The starting design is an antibody Fv, numbered sequentially along VH and VL, and it has no confidently modelled position on its target, a DUF1858 domain-containing protein from a Bacteroidota bacterium. Every structure and binding effect here, however plausible, is computed rather than measured.

Target sequence: MNRPITAEMDLEDVASITPKAIRLLTERNIVCIACGTPLWKTVGEAIQDAGLDNVDVIVAEVNAELAAVE

Starting design: VH: QVQLQQPGAELVKPGASVKLSCKASGYIFTNYDIHWVKQRPGHGLEWIGEIDPKDGTTNYNEKIQKKATLTADKSSSTAFMQLSSLTSEDSAVYYCARNRGRHVTDVWGAGTTVTVSS VL: DILLTQSPAILSVSPGERVSFSCRASQSVGYDLHWYQQRTNGSPRLLIKYADLSHSGIPSRFSGSGSGTDFTLSINSVESEDIANYYCQQADALPFTFGSGTKLEIK

Folding the sequences together gives this model.
């Protein structure tokens, strides 16, 4: 089972714990990785930097997809 | 190497104030929050509050009498905690610690021992 | 406030034994549970973050498990340098809180 993420998690830790979440965020045009390395920011910061202000909604959507992928 | 430098000890009188320092080095100071934790002998660890040095935003443990005022000076990479109206219950070791992400505290200072005695 | 109950207060084991530390939260904290070691006269040292992710540089004999309300820190073969107090800490809700601690002693 893919472990859920929160807005407060660092992308480095997400990449270690739930790497599929990085892919799901990237599919929403949220930049999480540069030069092969997770960006130094939280999930929420990455969402905001993508110009999106519905952080909690996006996190909930990603977590729902993580739960369904089993 | 990442360090948080704290003075080792402070001796203060009841009713006085003390300002504890926490000097950061080896990383970008404004990229991490600074947390403060109190440890009295036999009482474990108690979270006092946090400060974001980027903009000075603070959160305090509301269950503790508001004794602490947290500040940060970006130019010196130093966080401060002022404790006021000191009593013997404030005698403790006070740690500063670096935090980011899901409030994971990865680097701790060595702590300042505050002794309040008449 | 979220209360973290650690049991037992003292663990006394022989070198090389496996030991487990329990932390129970008064309400679910998800995976927002972190473990610290504090040796006598030392500062806390982060061991395990997010319930089961080992912090950089921590010996592999330390591991964590659990989610929600019940968490375990384990040392699979205790060494004399592991004599310390161990604390759990939740970061799910303000104010952040620590458990009362478990002291590890070596027989």
């Amino acid at each position: 089972m893919n472990r859920p993420i929160t807005a407060e998690m660092d992308l480095e830790d997400v990449a270690s714990i739930t790497p599929k979440a990085i892919r799901l965020l990237t599919e929403r045009n949220i930049v999480c990785i540069a030069c092969g390395t997770p960006l130094w920011k939280t999930v929420g910061e990455a969402i905001q930097d993508a110009g999106l202000d519905n952080v909690d909604v996006i996190v909930a959507e990603v977590n729902a997809e993580l739960a369904a992928v089993e | 190497q990442v360090q948080l430098q704290q003075p080792g000890a402070e001796l203060v009188k009841p009713g006085a104030s003390v300002k504890l320092s926490c000097k950061a080095s080896g990383y970008i100071f404004t990229n991490y929050d600074i947390h403060w934790v109190k440890q009295r002998p036999g009482h474990g660890l108690e979270w006092i509050g946090e400060i974001d040095p980027k903009d000075g935003t603070t959160n305090y443990n509301e269950k503790i009498q508001k004794k602490a005022t947290l500040t940060a000076d970006k130019s010196s990479s130093t966080a401060f905690m002022q404790l006021s109206s000191l009593t013997s219950e404030d005698s403790a070791v006070y740690y500063c610690a670096r935090n980011r992400g899901r409030h994971v505290t990865d680097v701790w200072g060595a702590g300042t021992t505050v002794t309040v005695s008449s | 406030d979220i209360l973290l109950t650690q049991s037992p207060a003292i663990l006394s084991v022989s070198p090389g034994e496996r030991v487990s530390f329990s932390c129970r939260a008064s309400q679910s904290v998800g995976y927002d549970l972190h473990w610290y070691q504090q040796r006598t006269n030392g500062s806390p040292r982060l061991l395990i973050k997010y319930a089961d992710l080992s912090h950089s540089g921590i010996p592999s004999r330390f591991s964590g498990s659990g989610s929600g309300t019940d968490f375990t820190l384990s040392i699979n073969s205790v060494e004399s340098e592991d004599i310390a107090n161990y604390y759990c800490q939740q970061a799910d809700a303000l104010p952040f809180t620590f458990g009362s601690g478990t002291k590890l002693e070596i027989k």

## Variant 1: VH Y32Q / VL K49N

The predicted outcome of VH Y32Q / VL K49N for engagement of the target is a loss. The pair removes an aromatic ring from CDR-H1 and a positive charge from the VL framework. Neither design has a reliable pose, so contacts cannot explain the drop, and the starting design remains the current lead.

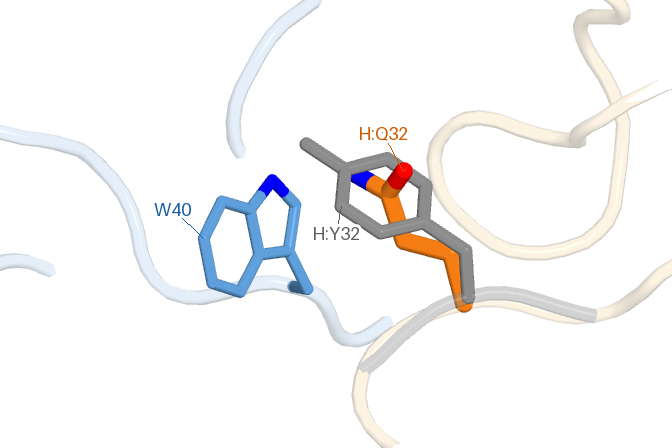
VH Y32Q near target W40, with the old binder laid onto the new pose, the old side chain gray, the new one orange and target residues blue. Throughout, dashed lines are the polar contacts of just the one model drawn; the description keeps to bonds found in a majority of the models.

## Variant 2: VH N31D / VL K49N

Binding is evaluated for VH N31D / VL K49N, which is predicted to hurt it. CDR-H1 gains an acid while the framework again loses its lysine. More negative charge may suit this acidic target poorly, but with no settled pose, neither substitution can be singled out.

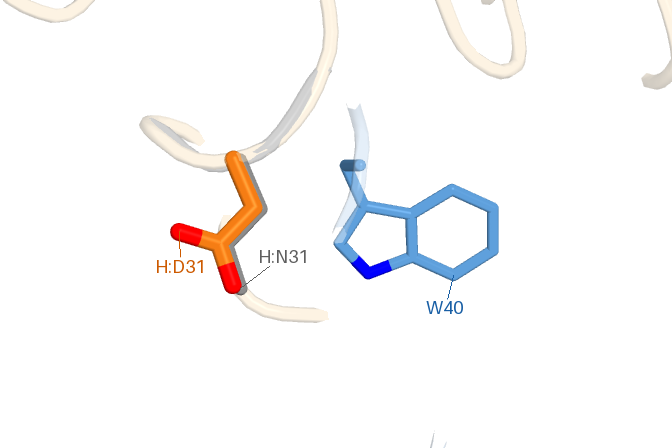
VH N31D near target W40, with the old binder laid onto the new pose.

## Variant 3: VH G101N / VL Y50W / VL A51M

On the matter of VH G101N / VL Y50W / VL A51M, modelled binding is essentially unaffected. All three add bulk, in CDR-H3 and CDR-L2, yet the placement stays uncertain. A tie between two unplaced designs says little about what these positions tolerate, and nothing is carried forward.

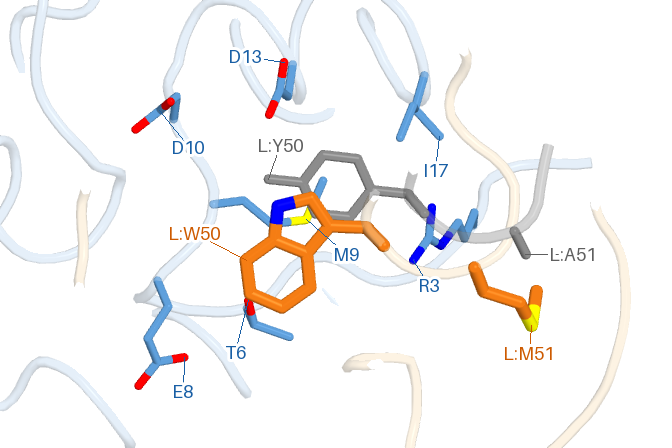
VL Y50W / A51M with target R3, M9, D13, I17 and nearby residues.

## Variant 4: VL V29I / S54L / D92Y

The VL V29I / S54L / D92Y variant shows about the same predicted binding. Each VL loop gains a larger, more hydrophobic side chain, but none of the three touches the target consistently, which may be why little changes. The starting design is retained.

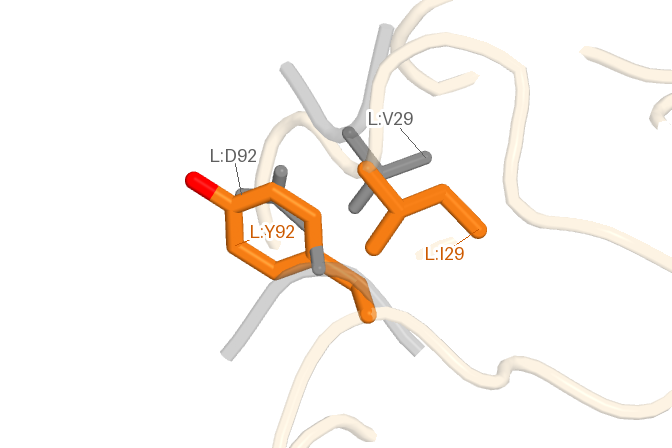
VL V29I / D92Y, with no target residue close enough to draw.

## Variant 5: VH N31K / R102K / V104T

For VH N31K / R102K / V104T, the computed verdict is an improved binder. Where the start had no dependable pose, VH K31 in CDR-H1 now rests against target W40, plausibly laying its hydrocarbon stem along the indole. VH K102 and T104 in CDR-H3 make no persistent contact, though the credit cannot be divided. All three enter the current lead.

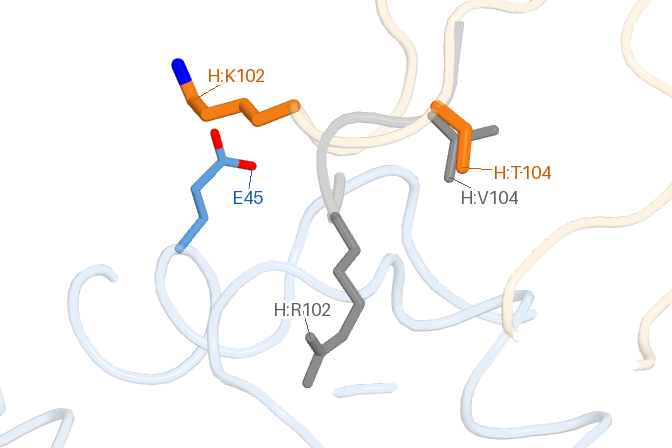
VH R102K / V104T near target E45, with the old binder laid onto the new pose.

## Variant 6: VL Y31Q / Y50H

The predicted outcome of VL Y31Q / Y50H is a large loss. In the current lead, VL Y31 of CDR-L1 lies against target R3. VL Y50 of CDR-L2 makes a backbone hydrogen bond with R3 and packs against target M9, D13 and I17. The smaller, more polar replacements probably cover this surface less well, and the pose becomes uncertain.

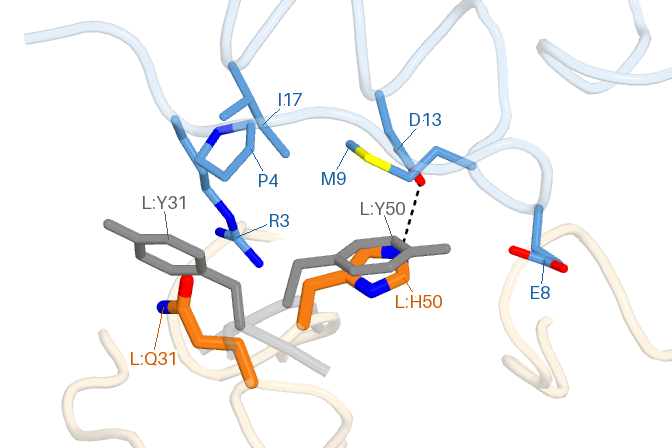
VL Y31Q / Y50H with target R3, P4, M9, D13, I17 and E8.

## Variant 7: VH G101R / VL K49H

Evaluation of VH G101R / VL K49H predicts that it hurts binding badly. VH G101 only grazes target E8 and D10, while VL K49 forms a salt bridge with target D13. Arginine might complement those acids but may not fit where glycine sits, and a mostly neutral histidine is a poor partner for aspartate. Either could account for the loss of a defined pose.

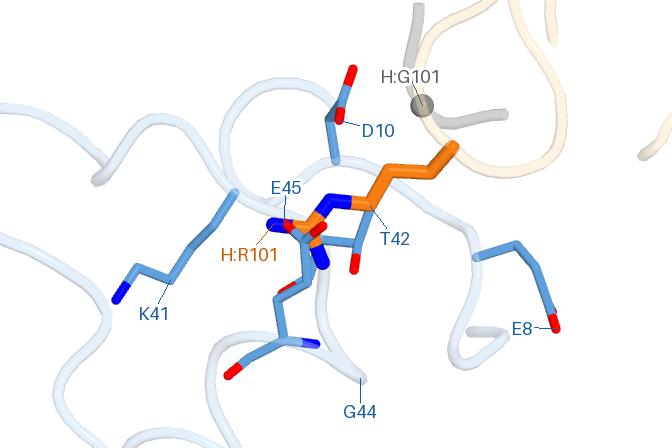
VH G101R near target E8, D10, K41 and E45, with the variant laid onto the earlier design's pose.

## Variant 8: VL Y31R

With VL Y31R, predicted binding suffers severely. The tyrosine's packing against target R3 gives way to no reliable placement at all. An aromatic face suits an arginine neighbor, whereas a second arginine brings like charge, a likely reason this substitution is so costly on its own.

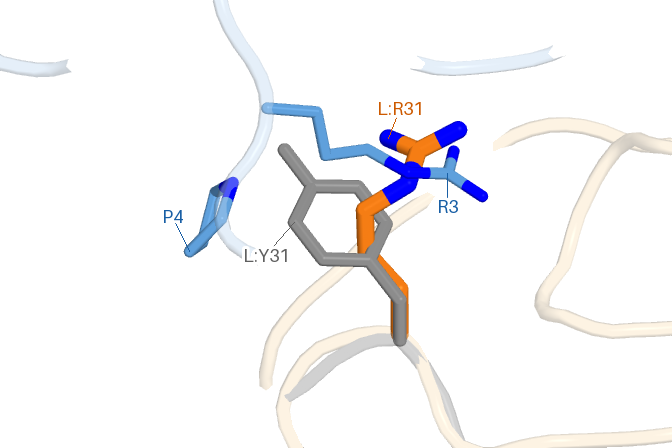
VL Y31R near target R3 and P4, with the variant laid onto the earlier design's pose.

## Variant 9: VH K31P / VL Y50I / VL L53I

The VH K31P / VL Y50I / VL L53I variant shows much poorer modelled binding. Proline removes the lysine lying on target W40, and isoleucine replaces the VL Y50 ring at target R3, M9, D13 and I17. The third substitution reshapes VL L53, which touches target D13, S16 and I17. No clear pose survives, and the blame cannot be apportioned.

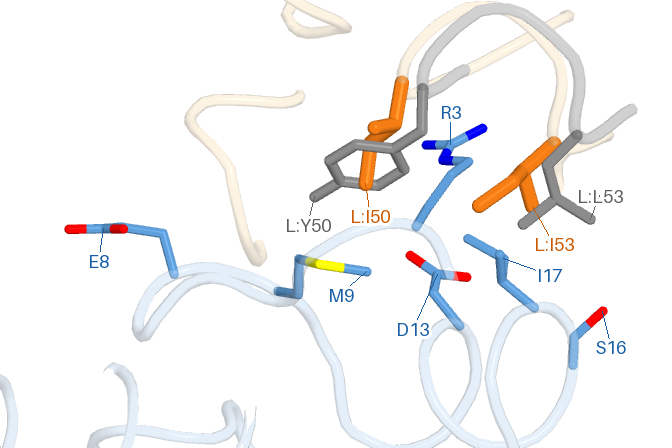
VL Y50I / L53I with target R3, M9, D13, S16, I17 and E8.

## Variant 10: VL Y31N

The computed verdict on VL Y31N is an impaired binder. Asparagine is probably too small to cover target R3 as tyrosine does, and the pose is again unresolved. The drop is milder than with arginine, consistent with losing the ring without adding repulsion.

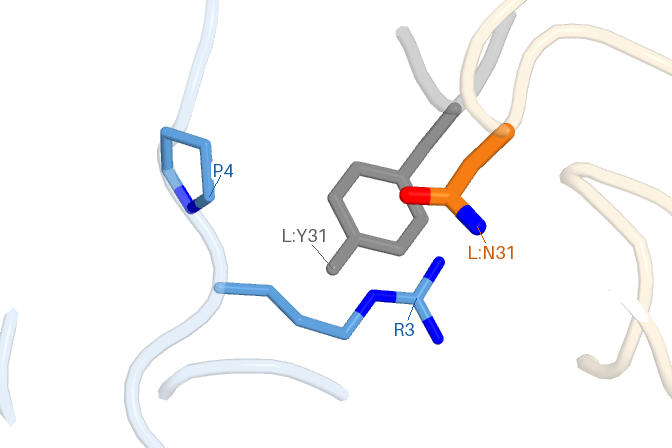
VL Y31N with target R3 and P4.

## Variant 11: VH H103D / VL Y31S / VL D52S

For engagement of the target, VH H103D / VL Y31S / VL D52S is predicted to be a heavy loss. The serines remove both the VL Y31 ring over target R3 and the VL D52 salt bridge to it. VH H103 has no lasting contact to lose. Stripping R3 of these partners plausibly unsettles the pose, although the new CDR-H3 acid may contribute.

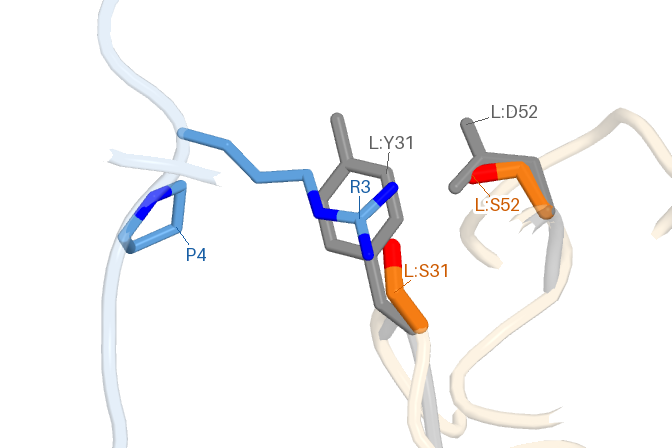
VL Y31S / D52S near target R3 and P4, with the variant laid onto the earlier design's pose.

## Variant 12: VH R100N / VL Y50L

Binding is modelled for VH R100N / VL Y50L, which hurts it sharply. VH R100 in CDR-H3 packs against target D10 and W40 and forms a salt bridge with D10. Asparagine lacks that reach and charge, while leucine at VL 50 has neither ring nor hydroxyl. With both changed, the Fv has no trustworthy placement.

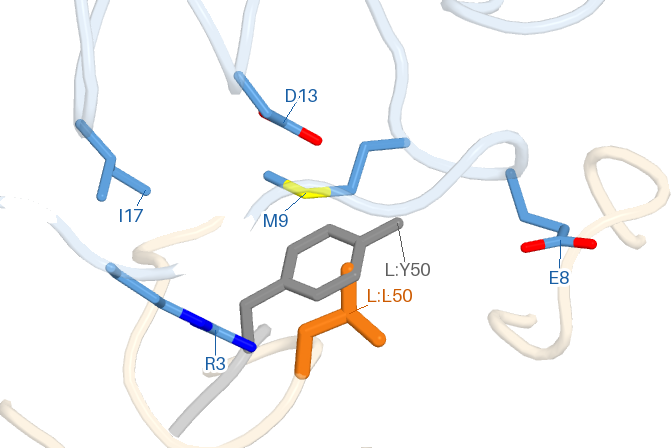
VL Y50L with target R3, E8, M9, D13 and I17.

## Variant 13: VL Y50F

In the case of VL Y50F, computed binding suffers greatly. Phenylalanine keeps a ring that could meet target M9, D13 and I17, yet the pose is no longer defined. Only the hydroxyl is missing, which suggests that it supplies the hydrogen bond to the backbone of target R3 and that packing alone is insufficient here.

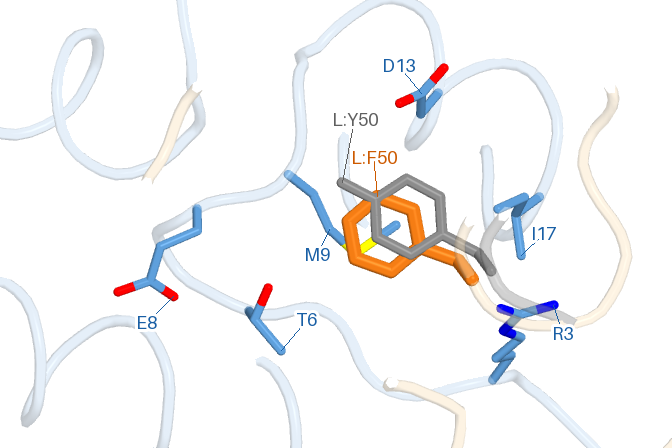
VL Y50F with target R3, M9, D13, I17 and nearby residues.

## Variant 14: VL Y31W / S54L

The VL Y31W / S54L variant shows better predicted binding. Tryptophan keeps the contact with target R3 and extends it to P4, as suits a broader aromatic face. VL 54 in CDR-L2 has no regular contact as serine or leucine, so the indole is the likelier cause, though it is not tested alone. Both join the current lead.

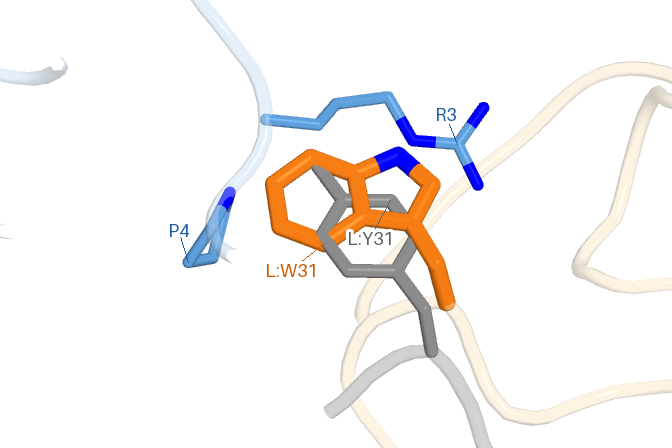
VL Y31W with target R3 and P4.

## Variant 15: VH R100S / VL Y50G

For VH R100S / VL Y50G, the modelled verdict is a severely impaired binder. In the current lead, VH R100 forms salt bridges with target D10 and E45 and leans on W40, while VL Y50 still meets target R3, M9, D13 and I17. Serine and glycine presumably leave gaps at both sites, and no convincing pose remains.

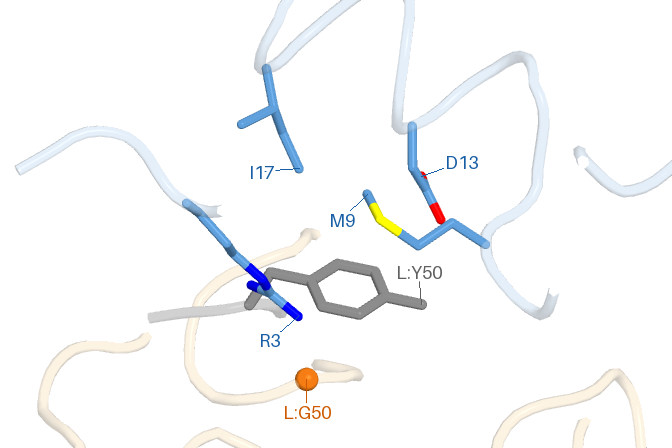
VL Y50G with target R3, M9, D13 and I17.

## Variant 16: VL K49N

The predicted outcome of VL K49N alone is a large loss. The lysine packs against target D13 and pairs with its charge, whereas the short, neutral asparagine leaves the Fv without a settled position. This framework salt bridge appears important, in keeping with the declines in variants 1, 2 and 7.

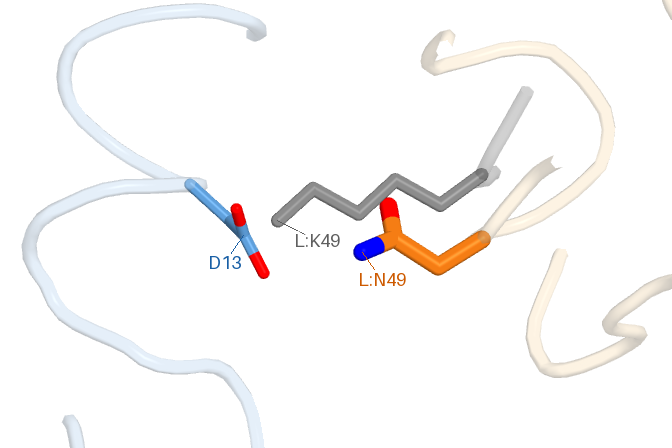
VL K49N with target D13.

## Variant 17: VH Y32L

Binding is evaluated for VH Y32L, which is predicted to help it greatly. Tyrosine and leucine both pack against target W40, so the contacts alone do not explain the gain. A compact, nonpolar side chain may fit the indole more closely, which would also be consistent with polar glutamine bringing no rescue in variant 1. The substitution is kept.

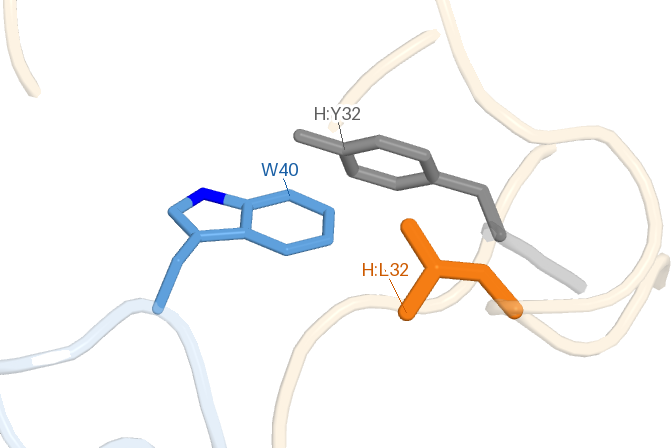
VH Y32L with target W40.

## The resulting design

Variant 17 is the best overall, carrying VH N31K / Y32L / R102K / V104T and VL Y31W / S54L. Its interface is confidently modelled, and its predicted binding is far better than that of the start.

Final design: VH: QVQLQQPGAELVKPGASVKLSCKASGYIFTKLDIHWVKQRPGHGLEWIGEIDPKDGTTNYNEKIQKKATLTADKSSSTAFMQLSSLTSEDSAVYYCARNRGKHTTDVWGAGTTVTVSS VL: DILLTQSPAILSVSPGERVSFSCRASQSVGWDLHWYQQRTNGSPRLLIKYADLLHSGIPSRFSGSGSGTDFTLSINSVESEDIANYYCQQADALPFTFGSGTKLEIK

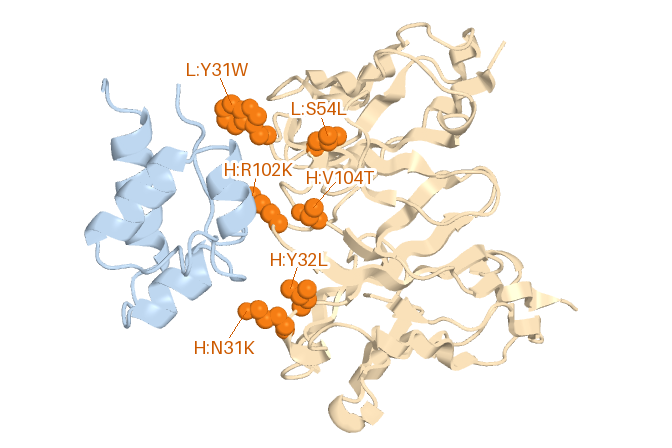
The whole final complex, with the target pale blue, the binder pale orange and side chains that differ from the start as orange spheres.

## What the target wants

Around target R3 and P4, the predictions favor a broad aromatic at VL 31, with tryptophan in the best design, and an acid at VL 52 to pair with R3. They favor tyrosine specifically at VL 50, hydrogen bonding to R3 while packing against target M9, D13 and I17. On that helix, VL K49 supplies the charge for D13, and VL L53 adds nonpolar contact with D13 and I17.

At target W40, they favor leucine at VH 32, flanked by long, basic side chains that also reach nearby acids. In the final model, VH K31 pairs with target E45, VH R100 pairs with target D10 and E12, and VH K102 rests against target E8. These basic residues, like VL D52 and L53, are never varied alone, so their individual worth is less certain.

The predictions argue against a small polar or positive residue at VL 31, removing the hydroxyl or ring at VL 50, and neutralizing VL K49. Shortening VH R100 also looks risky, though it is only tried alongside the loss of VL Y50.